Antibody Fv designs against TFB5

The target is general transcription and DNA repair factor IIH subunit TFB5.

Target sequence: MPKAVKGALLQCDPPQMAMVRKIDRETNNAYIIEEIDDHTCLVKENKVEEIKAKVKELMDAAMGVDDEDNDDKDSDLD

Starting Fv, numbered sequentially along each chain: VH: EVQLVESGGGLVQPGGSLRLSCAASGFTFSDYNMHWVRQAPGKGLEWVGWINTDNGATDYADSVKGRFTISADTSKNTAYLQMNSLRAEDTAVYYCARDRSKINALLYWGQGTLVTVSS VL: DIQMTQSPSSLSASVGDRVTITCRASQDVFKFLAWYQQKPGKAPKLLIYSASKLESGVPSRFSGSGSGTDFTLTISSLQPEDFATYYCQQGLGLPLTFGQGTKVEIK

Folding the sequences together gives this model.
Amino acid sequence: MPKAVKGALLQCDPPQMAMVRKIDRETNNAYIIEEIDDHTCLVKENKVEEIKAKVKELMDAAMGVDDEDNDDKDSDLD
Amino acid sequence: EVQLVESGGGLVQPGGSLRLSCAASGFTFSDYNMHWVRQAPGKGLEWVGWINTDNGATDYADSVKGRFTISADTSKNTAYLQMNSLRAEDTAVYYCARDRSKINALLYWGQGTLVTVSS
Amino acid sequence: DIQMTQSPSSLSASVGDRVTITCRASQDVFKFLAWYQQKPGKAPKLLIYSASKLESGVPSRFSGSGSGTDFTLTISSLQPEDFATYYCQQGLGLPLTFGQGTKVEIK
């Protein structure tokens, strides 16, 4: 049976897209199938939740906030 | 409470086969990736492979690729490691571990099961 | 594969000492670095994830820092129960790779 790699569209703003590209480069193209435009890329479907989680983690670290599972009153005031 | 329990370890001759089980409880099994990590006696930790329990995707370390197969049965909340063509260097304690949140940090670990490959 | 190198391989320290362990990645792993503690006969225990985030239930004397290629685990005041081997692990790419470990012994 031929094997196909299913894709999922990932919507990103430019900082997120830059992070996706950097992660993809450092992982030897583990995620991106094709960049569609500056806000959209096609990623491997079986990897989309992983790249989303990694981008979120890097964005949270860059902004100094916990944005999903906590109040915004913690440690991000430095 | 999250629990992971490995079983199936033992003594096996080179070239033999063995299947390890990792019985999971206390969480939604299909929400998390499951990993196998081994530790040879007196040595460090070596990642063996993983499975996405939702879609069945797997990947393996080069040292075991083609000889080991990871699978999961979601109806039993159990991951498996099928080890074929075993070698002396496969002797180790084998752990299963659950990722924390798909960022590849391993939060929960089983107690480990010993596999000894010896003539 | 991303190689992880820990330093030192072992150290001896007294209760109350500040202990630092370093970990270097062979390429940029961003913040995707975890630290584990392992006691003899036990499974590893996650201490730090994402380089600097303390896992729930881990004592606050443990802290992690760094990003990119250079990372540090610090124990601010070593306790008798901290006698163990510590491993770093990169989570950026597969295969996941661990440092060779640092054995911390009480003087």
């Amino acid at each position: 049976m031929p094997k196909a790699v299913k894709g999922a569209l990932l919507q990103c703003d430019p900082p997120q897209m830059a992070m996706v590209r950097k992660i993809d480069r450092e992982t030897n193209n583990a995620y991106i199938i094709e960049e569609i435009d500056d806000h959209t890329c096609l990623v491997k479907e079986n990897k989309v939740e992983e790249i989303k989680a990694k981008v979120k983690e890097l964005m949270d670290a860059a902004m100094g906030v916990d944005d999903e599972d906590n109040d915004d009153k913690d440690s991000d005031l430095d | 409470e999250v629990q992971l329990v490995e079983s199936g370890g033992g003594l096996v001759q080179p070239g033999g086969s063995l299947r390890l089980s990792c019985a999971a409880s206390g969480f939604t099994f299909s929400d998390y990736n499951m990993h196998w990590v081994r530790q040879a006696p007196g040595k460090g930790l070596e990642w063996v492979g993983w499975i996405n329990t939702d879609n069945g995707a797997t990947d393996y370390a080069d040292s075991v690729k083609g000889r080991f197969t990871i699978s999961a049965d979601t109806s039993k909340n159990t991951a498996y490691l099928q080890m074929n063509s075993l070698r002396a260097e496969d002797t180790a304690v084998y752990y299963c571990a659950r990722d924390r949140s798909k960022i590849n940090a391993l939060l929960y670990w089983g107690q480990g099961t010993l596999v000894t490959v010896s003539s | 594969d991303i190689q992880m190198t820990q330093s030192p391989s072992s150290l001896s320290a007294s209760v109350g000492d500040r202990v630092t362990i370093t970990c270097r990645a062979s390429q940029d792993v961003f913040k995707f670095l975890a630290w584990y503690q392992q006691k003899p006969g036990k499974a590893p225990k996650l201490l730090i994830y994402s380089a600097s985030k303390l896992e729930s239930g881990v004592p606050s004397r443990f802290s992690g820092s760094g990003s990119g290629t250079d990372f540090t685990l610090t124990i601010s005041s070593l306790q008798p129960e901290d006698f163990a081997t510590y491993y770093c692990q990169q989570g950026l790419g597969l295969p996941l790779t661990f440092g060779q470990g640092t054995k911390v012994e009480i003087k």

All structures and changes in binding described here are predictions, not measurements.

1. VL Phe30 packs against target Lys22, Ile23, Glu26 and Leu58, and VL Phe32 against target Lys54, Glu57 and Leu58, all in helices. Is VL Phe30Tyr/Phe32Val a predicted gain, loss or wash? A large loss, with no reliable placement of the Fv. Valine may be too small to cover the helix, or the tyrosine hydroxyl awkward to bury. The starting Fv remains the parent sequence, the best so far, from which the next design is made.

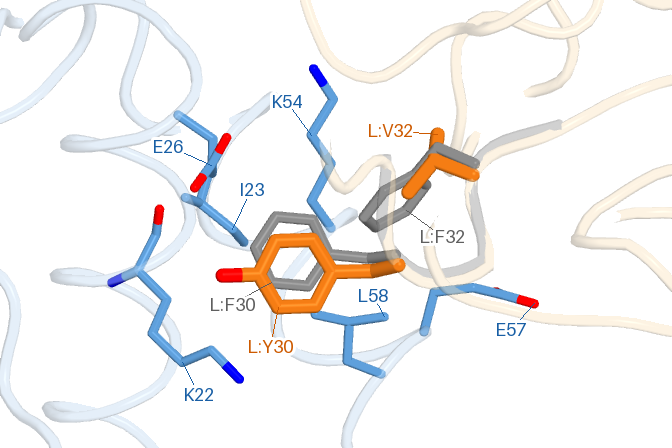
VL Phe30Tyr/Phe32Val overlaid on the parent pose near target Ile23, Lys54 and Leu58, with old side chains gray, new ones orange and target residues blue. Throughout, dashed lines are the polar contacts of just the one model drawn; the description keeps to bonds found in a majority of the models.

2. VL Leu92 rests on target Thr27 and makes a backbone hydrogen bond to target Lys54. Does replacing it along with the VL Phe30 ring, in VL Phe30Met/Leu92Arg, improve predicted binding? No, it is far worse, and the pose is uncertain. Arginine may be repelled by target Lys54. Neither replacement is kept.

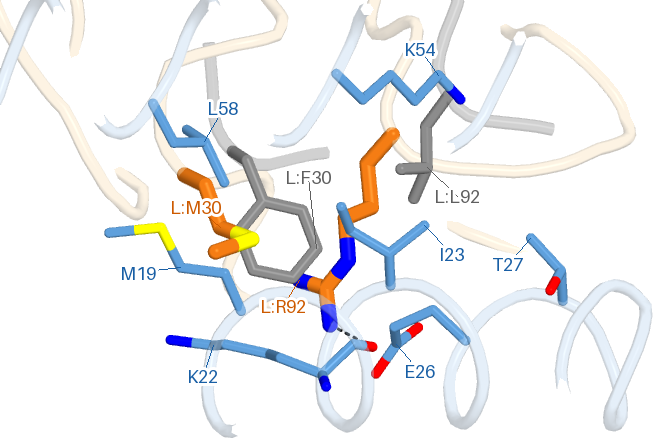
VL Phe30Met/Leu92Arg with target Ile23, Thr27, Lys54 and Leu58.

3. VL Lys31 touches target Ala61, while VL Leu92 lies against target Thr27. Is VL Lys31Glu/Leu92Tyr expected to favour or disfavour binding? It strongly disfavours it and is dropped. No dependable complex emerges, but glutamate may suit this acidic target poorly, and tyrosine may crowd the leucine's site.

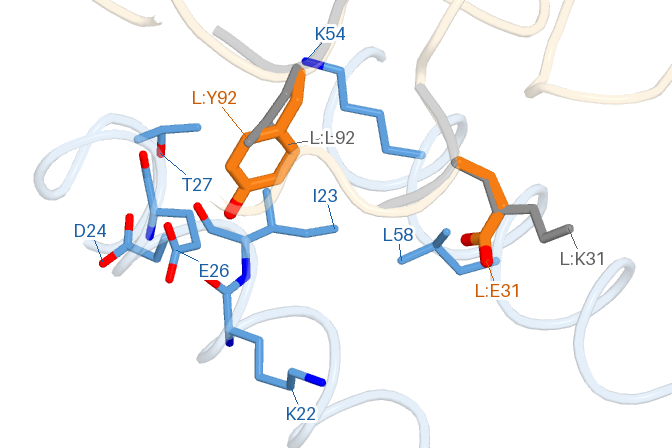
VL Lys31Glu/Leu92Tyr overlaid on the parent pose near target Glu26, Thr27 and Lys54.

4. VL Phe30Arg/Lys53Asn replaces the ring on target Ile23 and Leu58 and a lysine salt-bridged to target Glu57. Has modelled binding improved over the parent sequence? No, it has declined sharply, and the parent stands. The contacts are unresolved, though a charge on a hydrophobic patch and a lost salt bridge could both be costly.

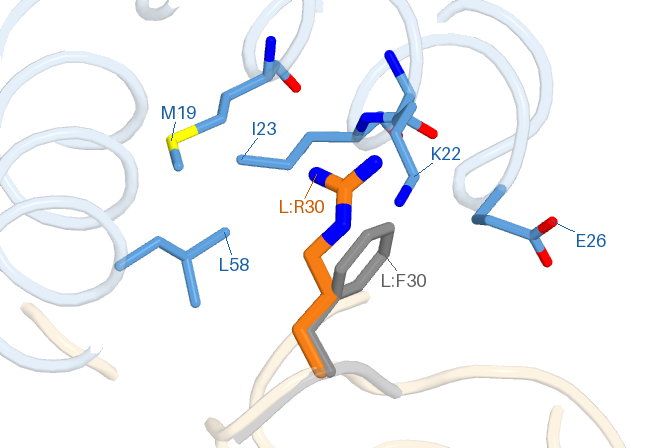
VL Phe30Arg overlaid on the parent pose near target Lys22, Ile23 and Leu58.

5. VH Lys102 only grazes target Glu49, Glu50, Ala53 and Lys54, whereas VL Leu92 packs against target Thr27. Should VH Lys102Arg/VL Leu92Thr count as a predicted gain of binding? No, it loses binding and is set aside. The pose shifts, and VH Arg102 meets target Glu49. VL Thr92 keeps the backbone hydrogen bond to target Lys54 but leaves Thr27, suggesting that the longer leucine supplies useful packing.

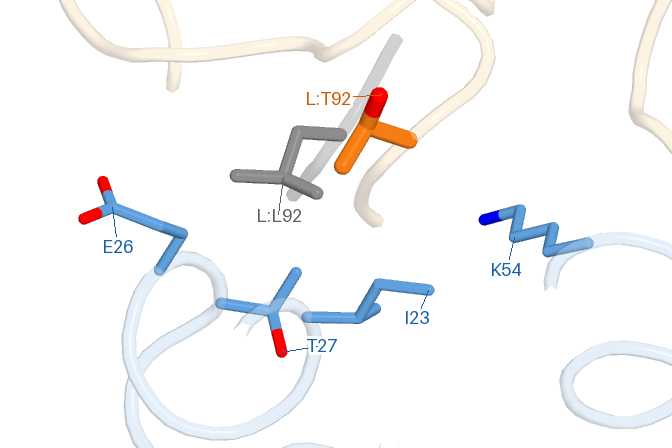
VL Leu92Thr with target Ile23, Glu26, Thr27 and Lys54.

6. VL Asp28 sits against the like-charged target Glu26, which VL Phe30 also touches. Gain, loss or wash for VL Asp28Asn/Phe30Asn? A predicted loss, without a trustworthy pose. Any relief of repulsion may be outweighed by putting a polar amide on target Ile23 and Leu58. The parent sequence is unchanged.

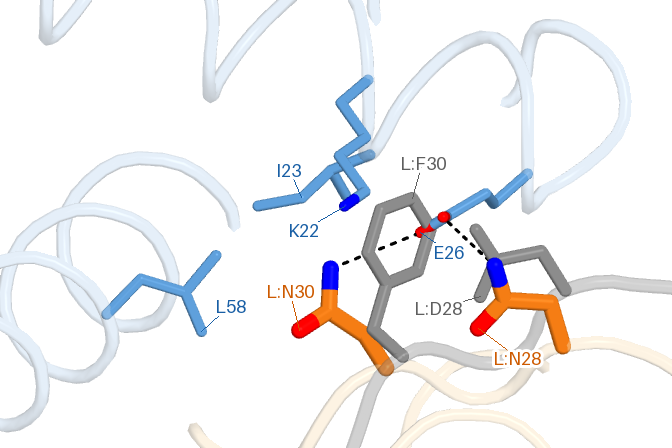
VL Asp28Asn/Phe30Asn with target Lys22, Ile23, Glu26 and Leu58.

7. VL Phe32 and Lys53 both engage target Glu57, through packing and a salt bridge respectively. Is VL Phe32Leu/Lys53Ser predicted to bind better? No, much worse, so it is discarded. The Fv has no convincing placement. Serine cannot form the salt bridge, and leucine may be a poor substitute for a flat ring.

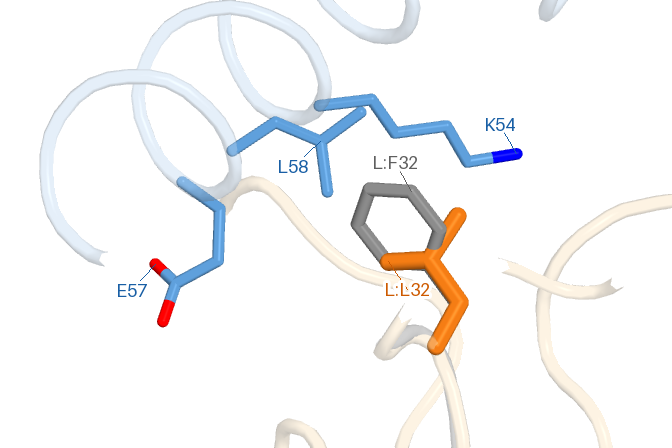
VL Phe32Leu overlaid on the parent pose near target Lys54, Glu57 and Leu58.

8. VL Phe32 covers target Lys54, Glu57 and Leu58, and VL Gly93 just brushes target Thr27. Does VL Phe32Glu/Gly93Asn favour or disfavour computed binding? It heavily disfavours it and is not kept. The geometry is uncertain, but trading aromatic packing for a negative charge beside target Glu57 is a plausible cause.

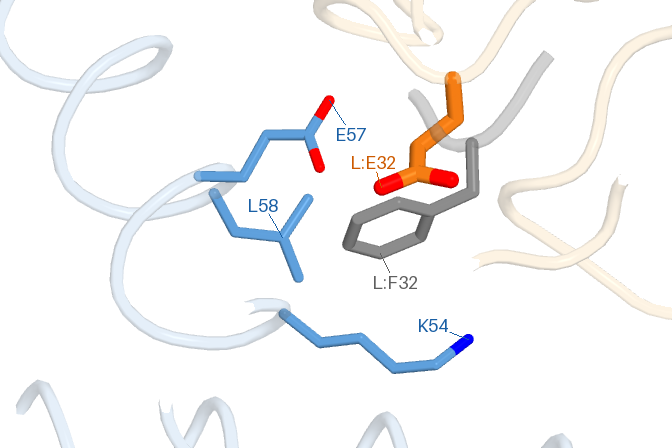
VL Phe32Glu with target Lys54, Glu57 and Leu58.

9. VL Phe30Leu/Leu92Gly alters the side chains resting on target Ile23 and Thr27. Compared with the parent sequence, has predicted binding improved? No, it has fallen steeply, with no settled pose, and the parent stays. Glycine removes a side chain and may loosen CDR-L3, so this pair says little about leucine at VL 30.

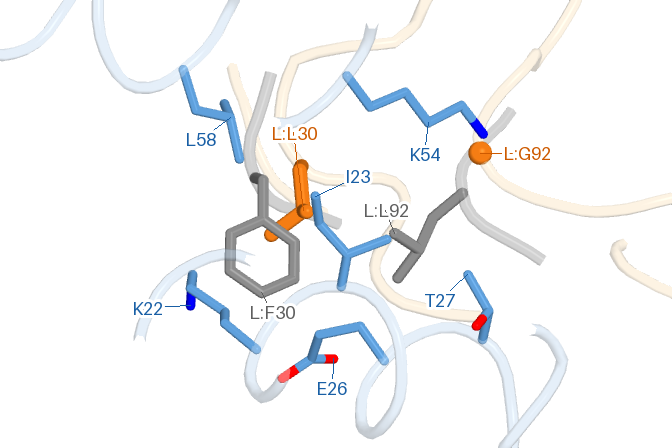
VL Phe30Leu/Leu92Gly with target Ile23, Thr27, Lys54 and Leu58.

10. Neither VH Asp54 in CDR-H2 nor VH Leu107 in CDR-H3 has a lasting contact with the target. Should VH Asp54Asn/Leu107Glu be considered a gain-of-binding design? Yes, it gains predicted binding and becomes the parent sequence. VH Asn54 hydrogen-bonds to target Glu49, VH Asn52 now bonds to target Glu49 and Glu50, and VH Trp50 packs against Glu50. Exchanging an acid for a hydrogen-bond donor probably lets CDR-H2 approach these glutamates. VH Glu107 makes no consistent contact, and its share in the gain is unknown.

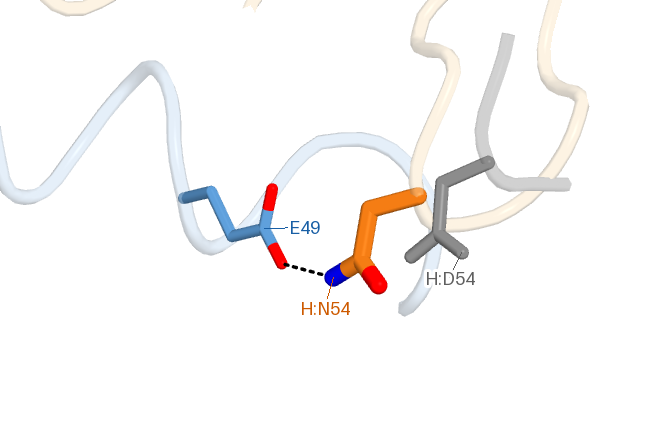
VH Asp54Asn with target Glu49.

11. VL Gln27 hydrogen-bonds to the backbone and side chain of target Glu26, and VL Leu92 touches the neighbouring Thr27. Is VL Gln27Asn/Leu92Asp a gain, loss or wash? A large predicted loss, with no reliable contacts to inspect. Asparagine may lack the necessary reach, and aspartate gives up hydrophobic packing. Both are dropped.

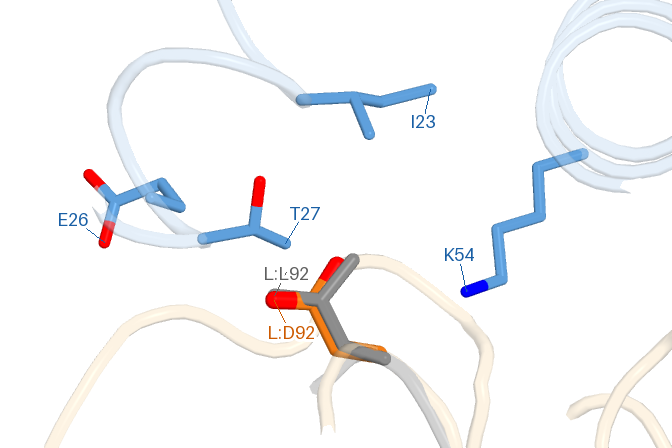
VL Leu92Asp overlaid on the parent pose near target Glu26, Thr27 and Lys54.

12. VH Asn55 skims target loop residues Glu45 and Asn46, while VL Phe32 lies on the target helix bearing Glu57. Does VH Asn55Thr/VL Phe32Asp raise modelled binding? No, it falls far below the parent sequence, which is retained. The pose is doubtful, but as in design 8, an acid probably sits badly beside target Glu57.

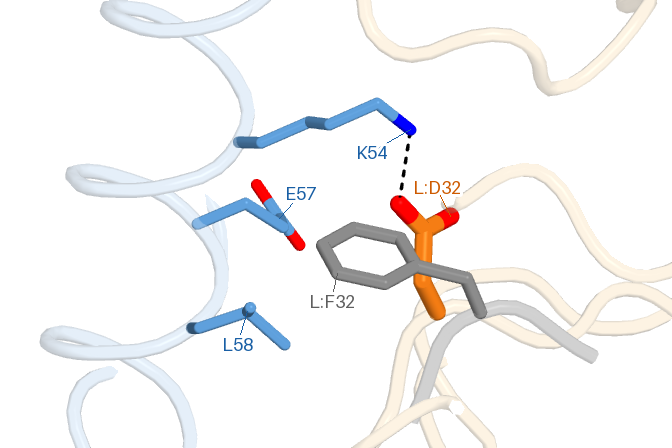
VL Phe32Asp with target Lys54, Glu57 and Leu58.

13. VL Gln27His/Leu92Tyr changes the partners of target Glu26 and Thr27. Is it expected to favour or disfavour binding? It strongly disfavours it, yields no credible complex and is left behind. Histidine may not reproduce glutamine's hydrogen bonds, and tyrosine may be too bulky, as suspected in design 3.

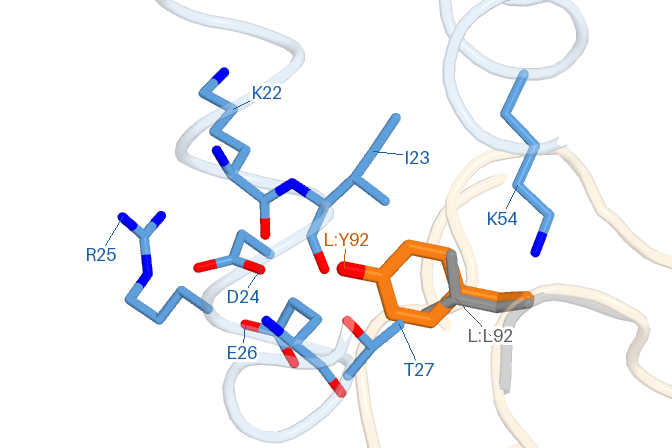
VL Leu92Tyr overlaid on the parent pose near target Ile23, Glu26 and Thr27.

14. VH Asn55 lightly touches target Glu45 and Asn46, as VH Lys102 does target Glu49, Glu50 and Ala53. Should VH Asn55Gly/Lys102Ile count as a predicted gain? No, it loses heavily and is not kept. The pose is unresolved, and those faint contacts do not explain so large a drop. Lost attraction to the glutamates or a looser CDR-H2 might contribute.

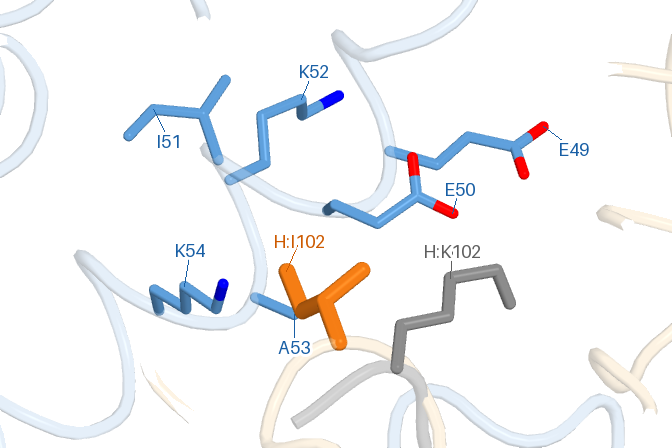
VH Lys102Ile overlaid on the parent pose near target Glu49, Glu50 and Ala53.

15. VL Phe30 contacts target Lys22, Ile23, Glu26 and Leu58, and VL Lys31 contacts target Ala61. Gain, loss or wash for VL Phe30Ile/Lys31Arg? A predicted gain, and both replacements enter the parent sequence. VL Ile30 keeps the ring's partners except target Glu26, while VL Arg31 reaches target Leu58 as well as Ala61. VL Asp28 gains a salt bridge to target Lys22, and VL Leu92 trades its backbone hydrogen bond to target Lys54 for packing. VL Gln27 lets go of the target Glu26 side chain, and VL Lys53 loses a contact with target Asp67. A compact, branched side chain beside a longer basic one may seat CDR-L1 better, though neither can be credited alone.

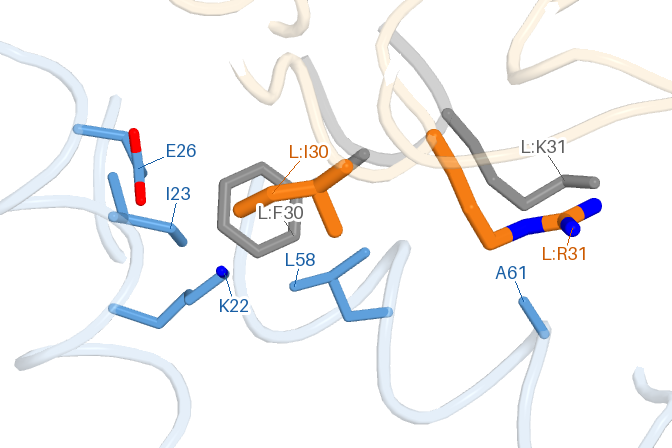
VL Phe30Ile/Lys31Arg with target Lys22, Ile23, Glu26, Leu58 and Ala61.

16. VH Asn54 hydrogen-bonds to target Glu49, and VL Phe32 spans target Lys54, Glu57 and Leu58. Is VH Asn54Gln/VL Phe32Glu predicted to bind better? No, far worse, with no dependable pose, and the parent sequence holds. The acid at VL 32 is the likelier cause, given designs 8 and 12, although the longer amide may also fit poorly.

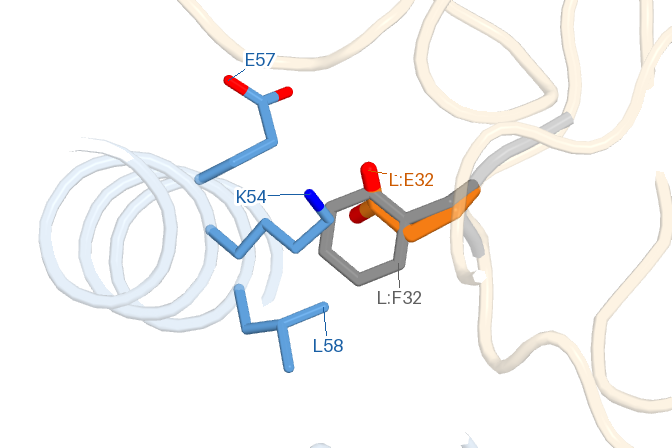
VL Phe32Glu overlaid on the parent pose near target Lys54, Glu57 and Leu58.

Design 15 is the best overall. It carries VH Asp54Asn/Leu107Glu and VL Phe30Ile/Lys31Arg, has a confidently modelled interface and is predicted to bind far better than the starting Fv.

Its sequence: VH: EVQLVESGGGLVQPGGSLRLSCAASGFTFSDYNMHWVRQAPGKGLEWVGWINTNNGATDYADSVKGRFTISADTSKNTAYLQMNSLRAEDTAVYYCARDRSKINALEYWGQGTLVTVSS VL: DIQMTQSPSSLSASVGDRVTITCRASQDVIRFLAWYQQKPGKAPKLLIYSASKLESGVPSRFSGSGSGTDFTLTISSLQPEDFATYYCQQGLGLPLTFGQGTKVEIK

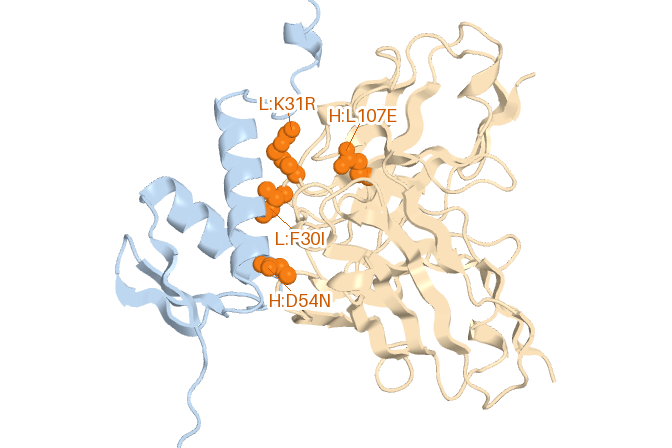
The whole final complex, with the target pale blue, the Fv pale orange and side chains that differ from the start as orange spheres.

Against this target, the predictions favour hydrophobic VL side chains on the helices: Ile30 on target Ile23 and Leu58, Phe32 across target Lys54, Glu57 and Leu58, and Leu92 among target Ile23, Glu26, Thr27 and Lys54. Around them, the favoured design places VL Arg31 on target Leu58 and Ala61, VL Ser50 and Lys53 at target Glu57, VL Asp28 at target Lys22, and VL Gln27 at the backbone of target Glu26. The acidic target pair Glu49 and Glu50 appears to want hydrogen-bond donors and positive charge, supplied by VH Asn33, Asn52, Asn54 and Lys102.

The predictions disfavour designs with acids or smaller side chains at VL 32, polar or charged ones at VL 30, any tested substitute for VL Leu92, or loss of positive charge at VL 31, VL 53 or VH 102. Because every design changes two residues at once, each preference remains an inference.